Researcher: The nanobody covers a mostly helical surface, with adjoining loops, on an HTH cro/C1-type domain-containing protein from Arthrobacter sp. U41.

The target sequence, possibly a single domain, is: MASSMSEAIRGHMGRQHLSGNRLAAMAGVSQNYMAKRLRDDAPLTLDDVESISAALGVPVLALFNETAQLAAKRRLVLIRDTN

The starting nanobody is: QVQLQESGGGLVQAGGSLRLSCAASGSDSSIYPMGWYRQAPGKEREFVAGILSSGTTLYADSVKGRFTISRDNAKNTVYLQMNSLKPEDTAVYYCAVFTVSRDRGGRVVVAPLPYWGQGTQVTVSS

A model of the two together, with the target as the first chain:
Amino acid sequence: MASSMSEAIRGHMGRQHLSGNRLAAMAGVSQNYMAKRLRDDAPLTLDDVESISAALGVPVLALFNETAQLAAKRRLVLIRDTN
Amino acid sequence: QVQLQESGGGLVQAGGSLRLSCAASGSDSSIYPMGWYRQAPGKEREFVAGILSSGTTLYADSVKGRFTISRDNAKNTVYLQMNSLKPEDTAVYYCAVFTVSRDRGGRVVVAPLPYWGQGTQVTVSS
Repeated sequence: MASSMSEAIRGHMGRQHLSGNRLAAMAGVSQNYMAKRLRDDAPLTLDDVESISAALGVPVLALFNETAQLAAKRRLVLIRDTN
Repeated sequence: QVQLQESGGGLVQAGGSLRLSCAASGSDSSIYPMGWYRQAPGKEREFVAGILSSGTTLYADSVKGRFTISRDNAKNTVYLQMNSLKPEDTAVYYCAVFTVSRDRGGRVVVAPLPYWGQGTQVTVSS
């Protein structure tokens, strides 16, 4: 159930020193709603991605792009770890 | 389950052009963002260009002005026009897509991981 999108979002939060509670407020959702998505306990909607993108100040395509790169990196790490 | 087929790769001289295509098939879900990535031997995949269904695009700085991404939503196909090719553009080019589906409330949910194509080799000789 791990999501590379949530990892990309958390990476931006860390670089900007944003808490999950602050991100939730900026994105216009409850703290519990955001926490579930950041833990990968519930899926993100397109509206969620757009709101989070706006809150982080990054283009939507940048989040998808970073998610794809993280997913590709995970596959390489898993291959090395199987030896 | 989505299947991606890249095509249009090959060997070309520096300064030349190639047009890559990525066709998506077998989808029970709508395809939302589509993008091109490339991987040179021994390197991590890097972003090249991406496009939303709205037509919004994003390019890596290294290809801006030389590459143009476009899509044909009716065919679920994305194209990458590559002009003024350089030897450093040599790589395997991968198409990637994220899919979306509707939940019970009609909200559009994004799949957590992308689907990748098998890749097409582009080789630019000097």

Modeller: Every structure here is computed and every verdict on binding is predicted from a modelled interface, not measured. Numbering runs sequentially along each chain, without an antibody scheme.

Researcher: The first trial is T57I, at a CDR2 threonine that grazes target L61. What happens?

Modeller: Predicted binding is far weaker, and the nanobody can't be placed reliably. So slight a contact doesn't explain that. The starting design remains the current lead.

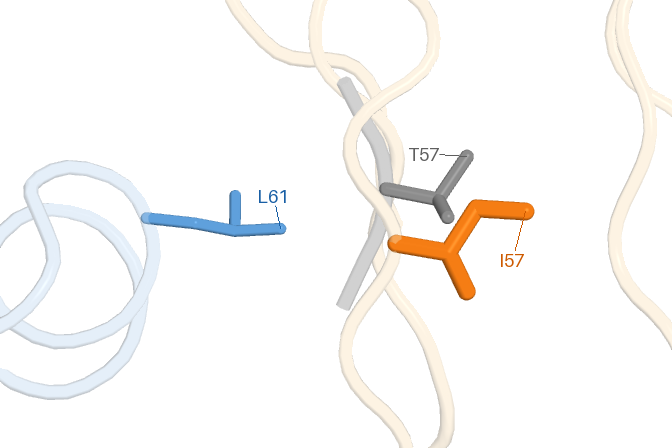
T57I beside target L61, with the old side chain gray, the new one orange and target residues blue. The close-ups each come from a single predicted structure, whose polar contacts are dashed; the discussion ignores those that don't recur across predictions.

Researcher: And L113N in CDR3, where leucine brushes target S4 and A71?

Modeller: The predicted effect is positive, and N113 is carried forward. It hydrogen-bonds to target S4, including the backbone, so it may suit this polar edge better than leucine does.

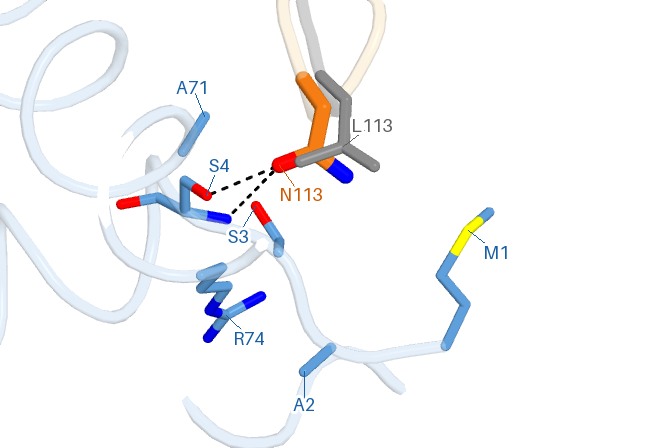
L113N near target A2, S3, S4 and A71.

Researcher: D103G replaces a CDR3 aspartate with no lasting target contact. Does it matter?

Modeller: It is predicted to destabilize the complex, so D103 stays. Glycine makes no lasting contact either, though binder N113 gains a hydrogen bond to target A2's backbone. Perhaps glycine loosens the loop.

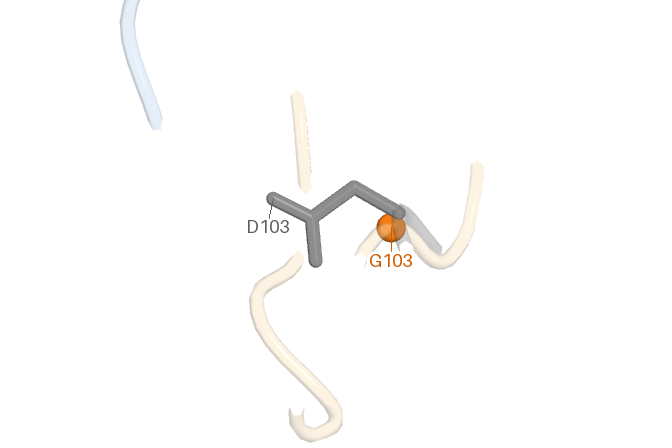
D103G, with no target residue near enough to show.

Researcher: What about T57M, F98I and V109L together? T57 skims target L61, while in CDR3, F98 rests on target F64, T67 and A68, and V109 on target P43.

Modeller: The predicted effect is strongly negative, and none is kept. No dependable binding arrangement emerges. That echoes T57I, but any of the three could contribute.

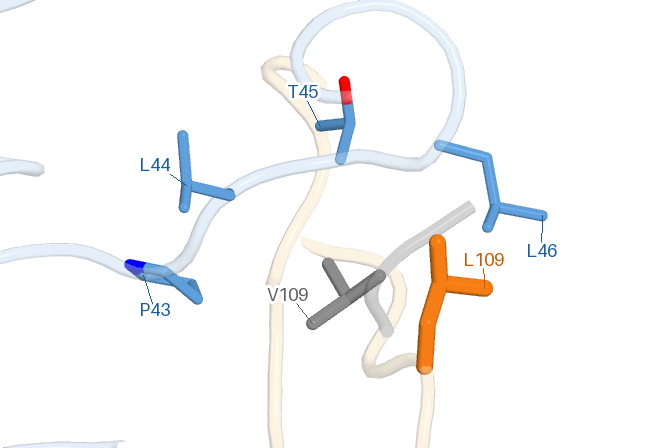
V109L beside target P43, L44, T45 and L46.

Researcher: In CDR1, P33 lies against target F64. How does P33V fare?

Modeller: Predicted binding is stronger, and V33 joins the current lead. It still meets target F64. Valine may fit that ring better, or free the backbone from proline's constraint.

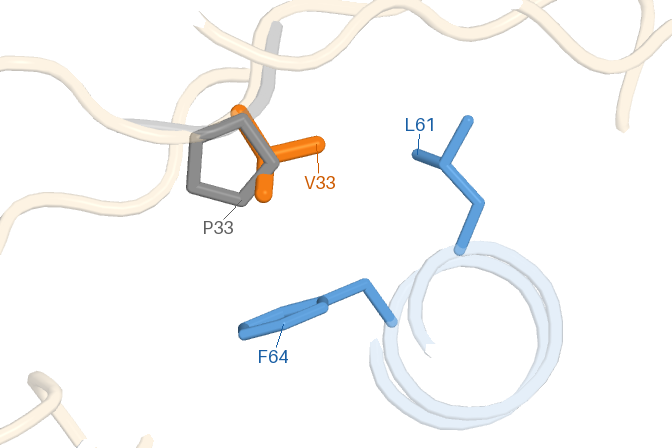
P33V near target L61 and F64.

Researcher: V108 in CDR3 touches target L46, and their backbones share a hydrogen bond. What does V108A do?

Modeller: Predicted binding is essentially unchanged, and V108 stays. Alanine keeps both interactions, suggesting that backbone pairing matters more here than side-chain size.

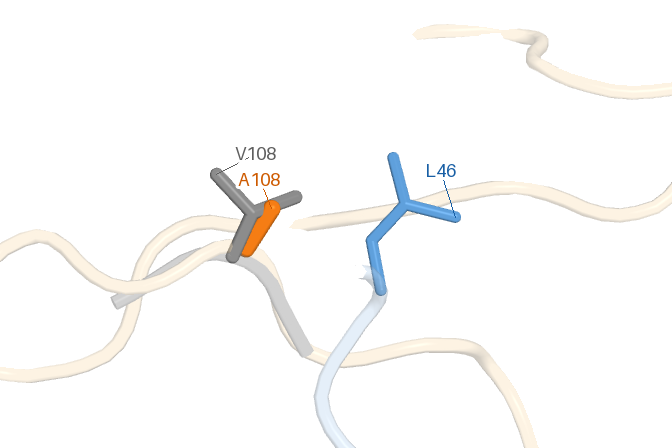
V108A beside target L46.

Researcher: What of L58F, whose CDR2 leucine contacts target L61 and A62?

Modeller: Predicted binding is weaker, so it is dropped. Phenylalanine keeps target L61 but loses A62, perhaps because the rigid ring fits poorly against the helix.

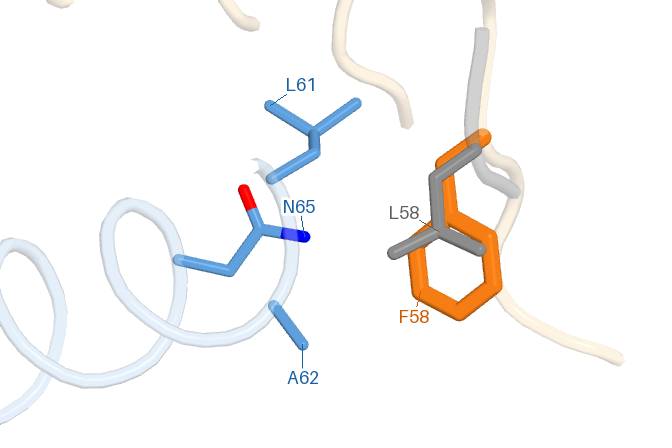
L58F near target L61, A62 and N65.

Researcher: Y32K changes a CDR1 tyrosine that leans on target L46 and F64. The result?

Modeller: The predicted effect is negative, and Y32 stays. Lysine reaches target L46 but not F64. A flexible, charged chain probably covers this hydrophobic patch less well than a ring.

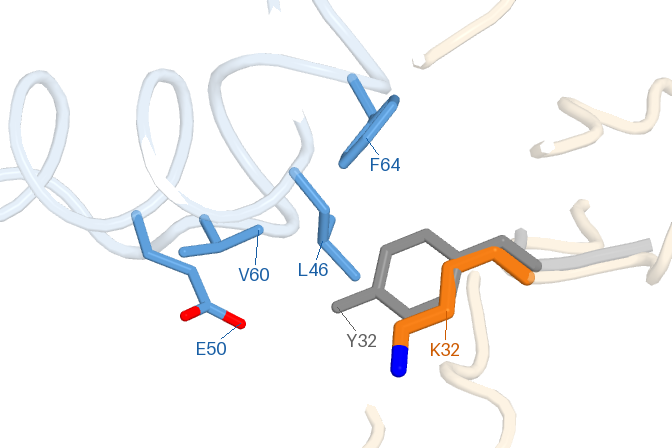
Y32K among target L46, E50, V60 and F64.

Researcher: How about N113M, at the asparagine that hydrogen-bonds to target S4?

Modeller: The predicted effect is about neutral, so N113 remains. Methionine has no persistent contact, and binder P112 leaves target S3. The hydrogen bonds thus look dispensable; the earlier gain may have come from removing leucine.

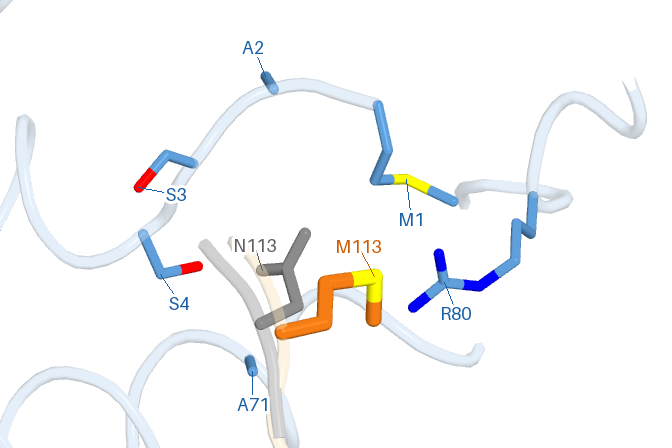
N113M near target A2, S3, S4 and A71.

Researcher: L52 in CDR2 sits against target L61. What follows from L52F?

Modeller: It is predicted to destabilize the complex and isn't kept. The ring touches target V60 and L61, and binder P112 gains a backbone hydrogen bond with target S4. However, binder Y37 loses target Q69 and binder L58 loses target A62, suggesting that the bulk displaces neighbours.

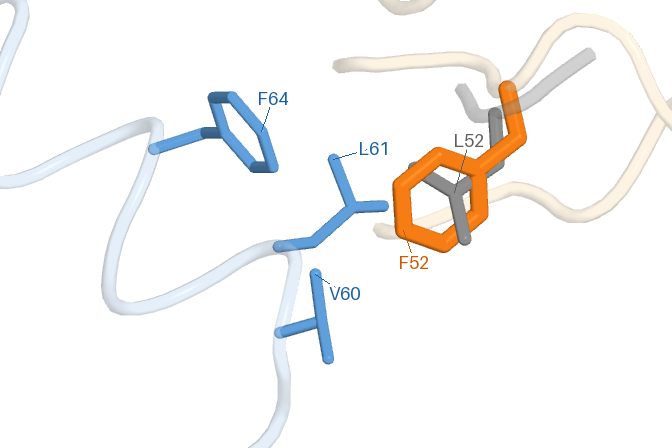
L52F beside target V60, L61 and F64.

Researcher: Take I51V, L52G and F98S together. In CDR2, I51 grazes target L61 and L52 rests on it; F98 covers target F64, T67 and A68.

Modeller: Predicted binding is much the same, and the current lead stands. V51 and G52 only brush target L61, and S98 keeps just target F64. Binder V33 now reaches target L61, and binder P112 pairs backbones with target S4, possibly offsetting the losses.

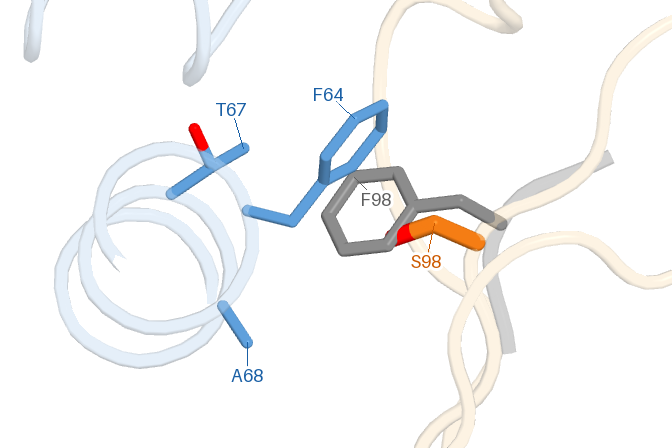
F98S near target F64, T67 and A68.

Researcher: And I51P, T57S and F98V? The first two positions lightly touch target L61, and F98 again meets target F64, T67 and A68.

Modeller: Predicted binding is far weaker, so all are discarded. There is no reliable placement to read contacts from. Proline may distort the strand, and binder T57 is again a suspect, but neither is isolated.

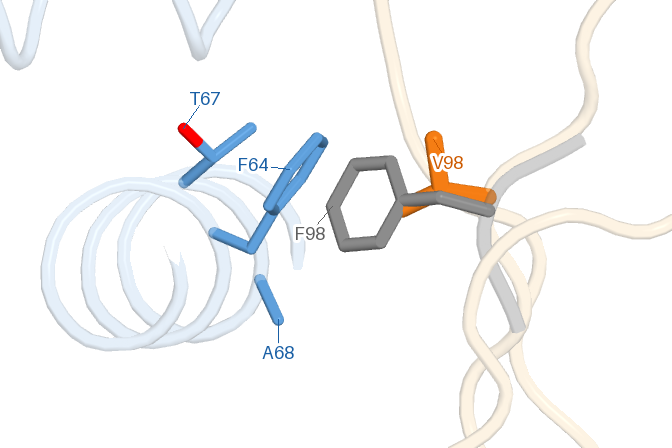
F98V near target F64, T67 and A68.

Researcher: What about R107Q in CDR3? In the current lead, the arginine lies against target T45.

Modeller: Predicted binding hardly moves, and R107 stays. Glutamine keeps that contact. Arginine's salt bridge to target D48 in the starting model is already absent, so its charge may add little.

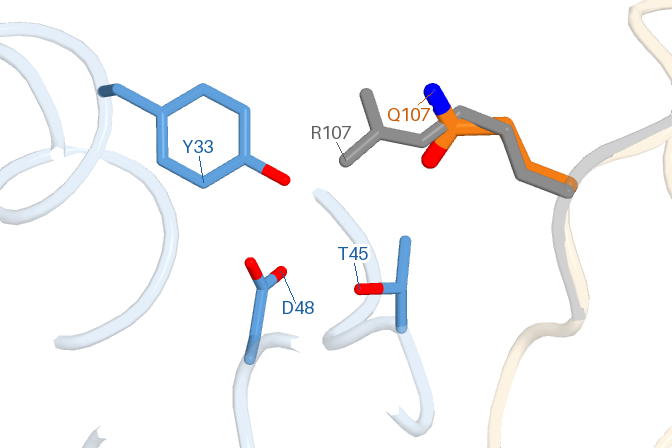
R107Q near target Y33, T45 and D48.

Researcher: Consider I51T, L58G and N113Y. I51 skims target L61, L58 contacts target L61 and A62, and N113 hydrogen-bonds to target S4.

Modeller: Together they are predicted to stabilize the complex, and all enter the current lead. T51 and G58 graze target L61, while Y113 brushes target A2 and S3. Binder E44 settles against target K73, and binder P112 loses target S3. The nanobody may sit slightly differently, but the contacts don't clearly explain the gain, and no single substitution can be credited.

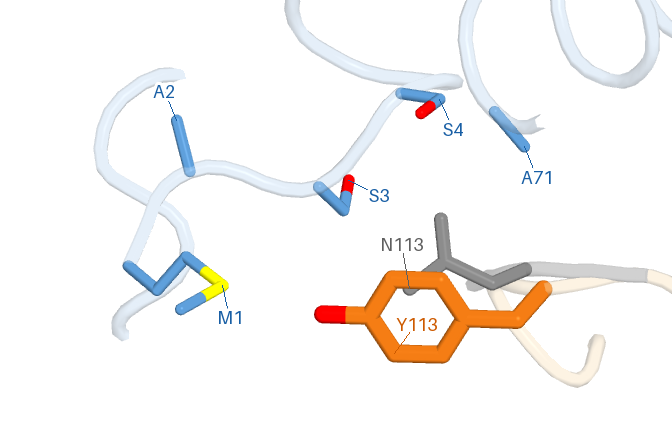
N113Y near target A2, S3, S4 and A71.

Researcher: V33P restores proline where valine touches target F64. What happens in this background?

Modeller: The predicted effect is strongly negative, so V33 stays. Proline still touches target F64, but binder F47 loses a backbone hydrogen bond to target Q69. This agrees with P33V and suggests an influence on how the nanobody sits.

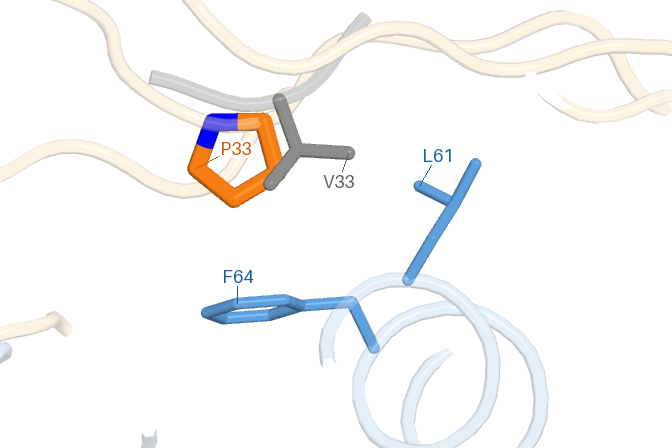
V33P near target L61 and F64.

Researcher: And Y113H, where tyrosine just reaches target A2 and S3?

Modeller: Predicted binding is about level, and Y113 is retained. Histidine brushes target S3 and S4, consistent with a peripheral position that accepts several side chains.

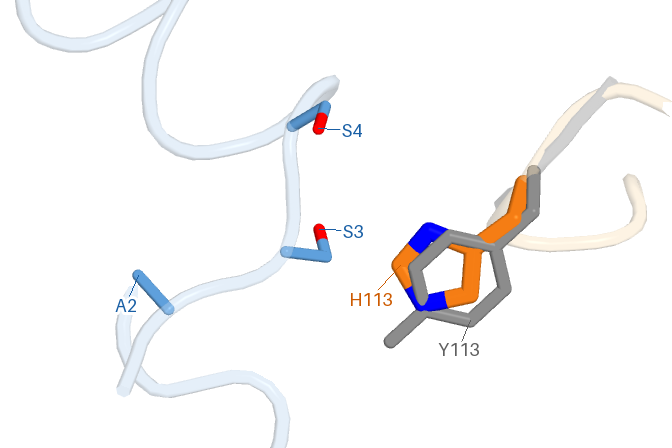
Y113H beside target A2, S3 and S4.

Researcher: How does L52F fare in the current lead, with leucine still against target L61?

Modeller: It is predicted to destabilize the complex greatly, and L52 stays. The ring contacts target V60, L61 and F64, and binder P112 regains target S3. Yet binder Y37 and F47 both lose their interactions with target Q69. Again, local bulk seems to cost framework contacts.

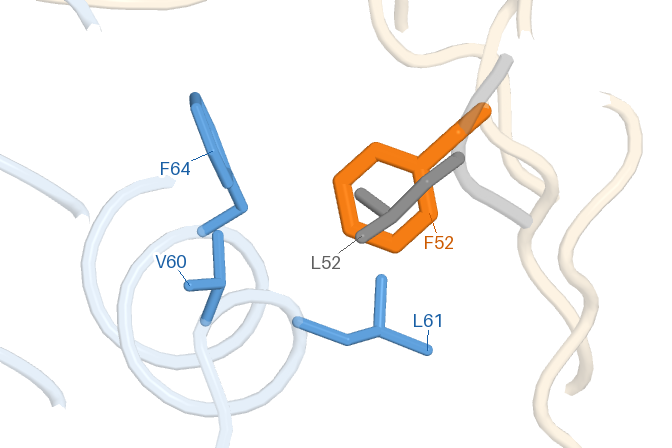
L52F among target V60, L61 and F64.

Researcher: What about Y32I, F98V and R107Y? Y32 meets target L46 and F64; F98 meets target F64, T67 and A68; R107 touches target T45, near the target's similarly charged R37.

Modeller: Predicted binding is much weaker, and none is adopted. I32 keeps only target L46, V98 only target F64, and Y107 scarcely reaches target T45. Binder L52 gains target F64, but binder E44 loses its packing with target K73, and binder F47 its hydrogen bond to target Q69. Losing two rings around the hydrophobic patch is a plausible cause, though the effects can't be separated.

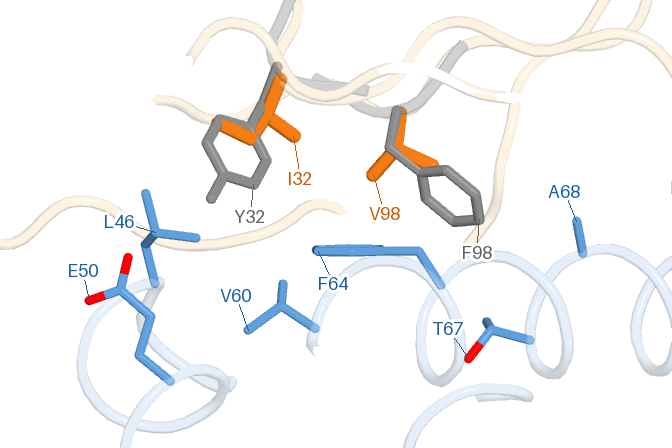
Y32I and F98V near target L46, F64, T67 and A68.

Researcher: Which design is best overall?

Modeller: The one carrying P33V, I51T, L58G and L113Y. Its predicted binding is far stronger than the starting design's, and its interface is modelled with confidence.

Its sequence is: QVQLQESGGGLVQAGGSLRLSCAASGSDSSIYVMGWYRQAPGKEREFVAGTLSSGTTGYADSVKGRFTISRDNAKNTVYLQMNSLKPEDTAVYYCAVFTVSRDRGGRVVVAPYPYWGQGTQVTVSS

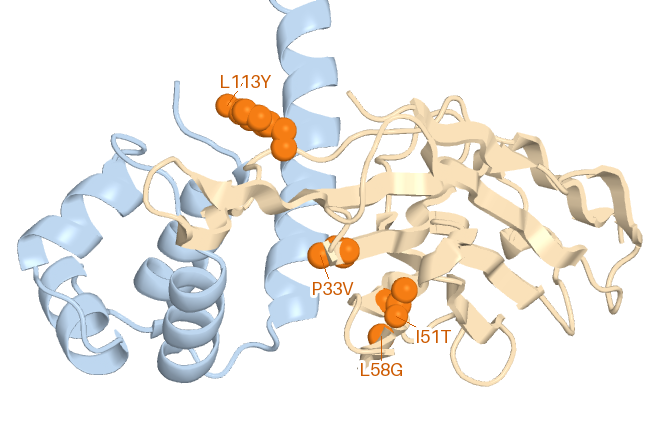
The whole final complex, with the target pale blue, the binder pale orange and side chains that differ from the start as orange spheres.

Researcher: What does this target want from a binder?

Modeller: The predictions favor hydrophobic cover over target L46, L61 and F64: an aromatic ring at binder position 32, valine rather than proline at 33, and support from L52, F98 and V110. In CDR3, positions 108 and 110 pair backbones with target L46 and L44, and alanine suffices at 108.

Along the target helix from N65 to K73, they favor keeping the framework aromatics Y37, F47 and W116 in contact, with acidic E44 forming a salt bridge to target K73. Binder positions 107 and 113 allow some variety.

They disfavor phenylalanine at binder positions 52 and 58, lysine at 32, glycine at 103 and probably any replacement of T57. Extra contact at one position appears to be a poor trade when it unsettles the rest of the interface.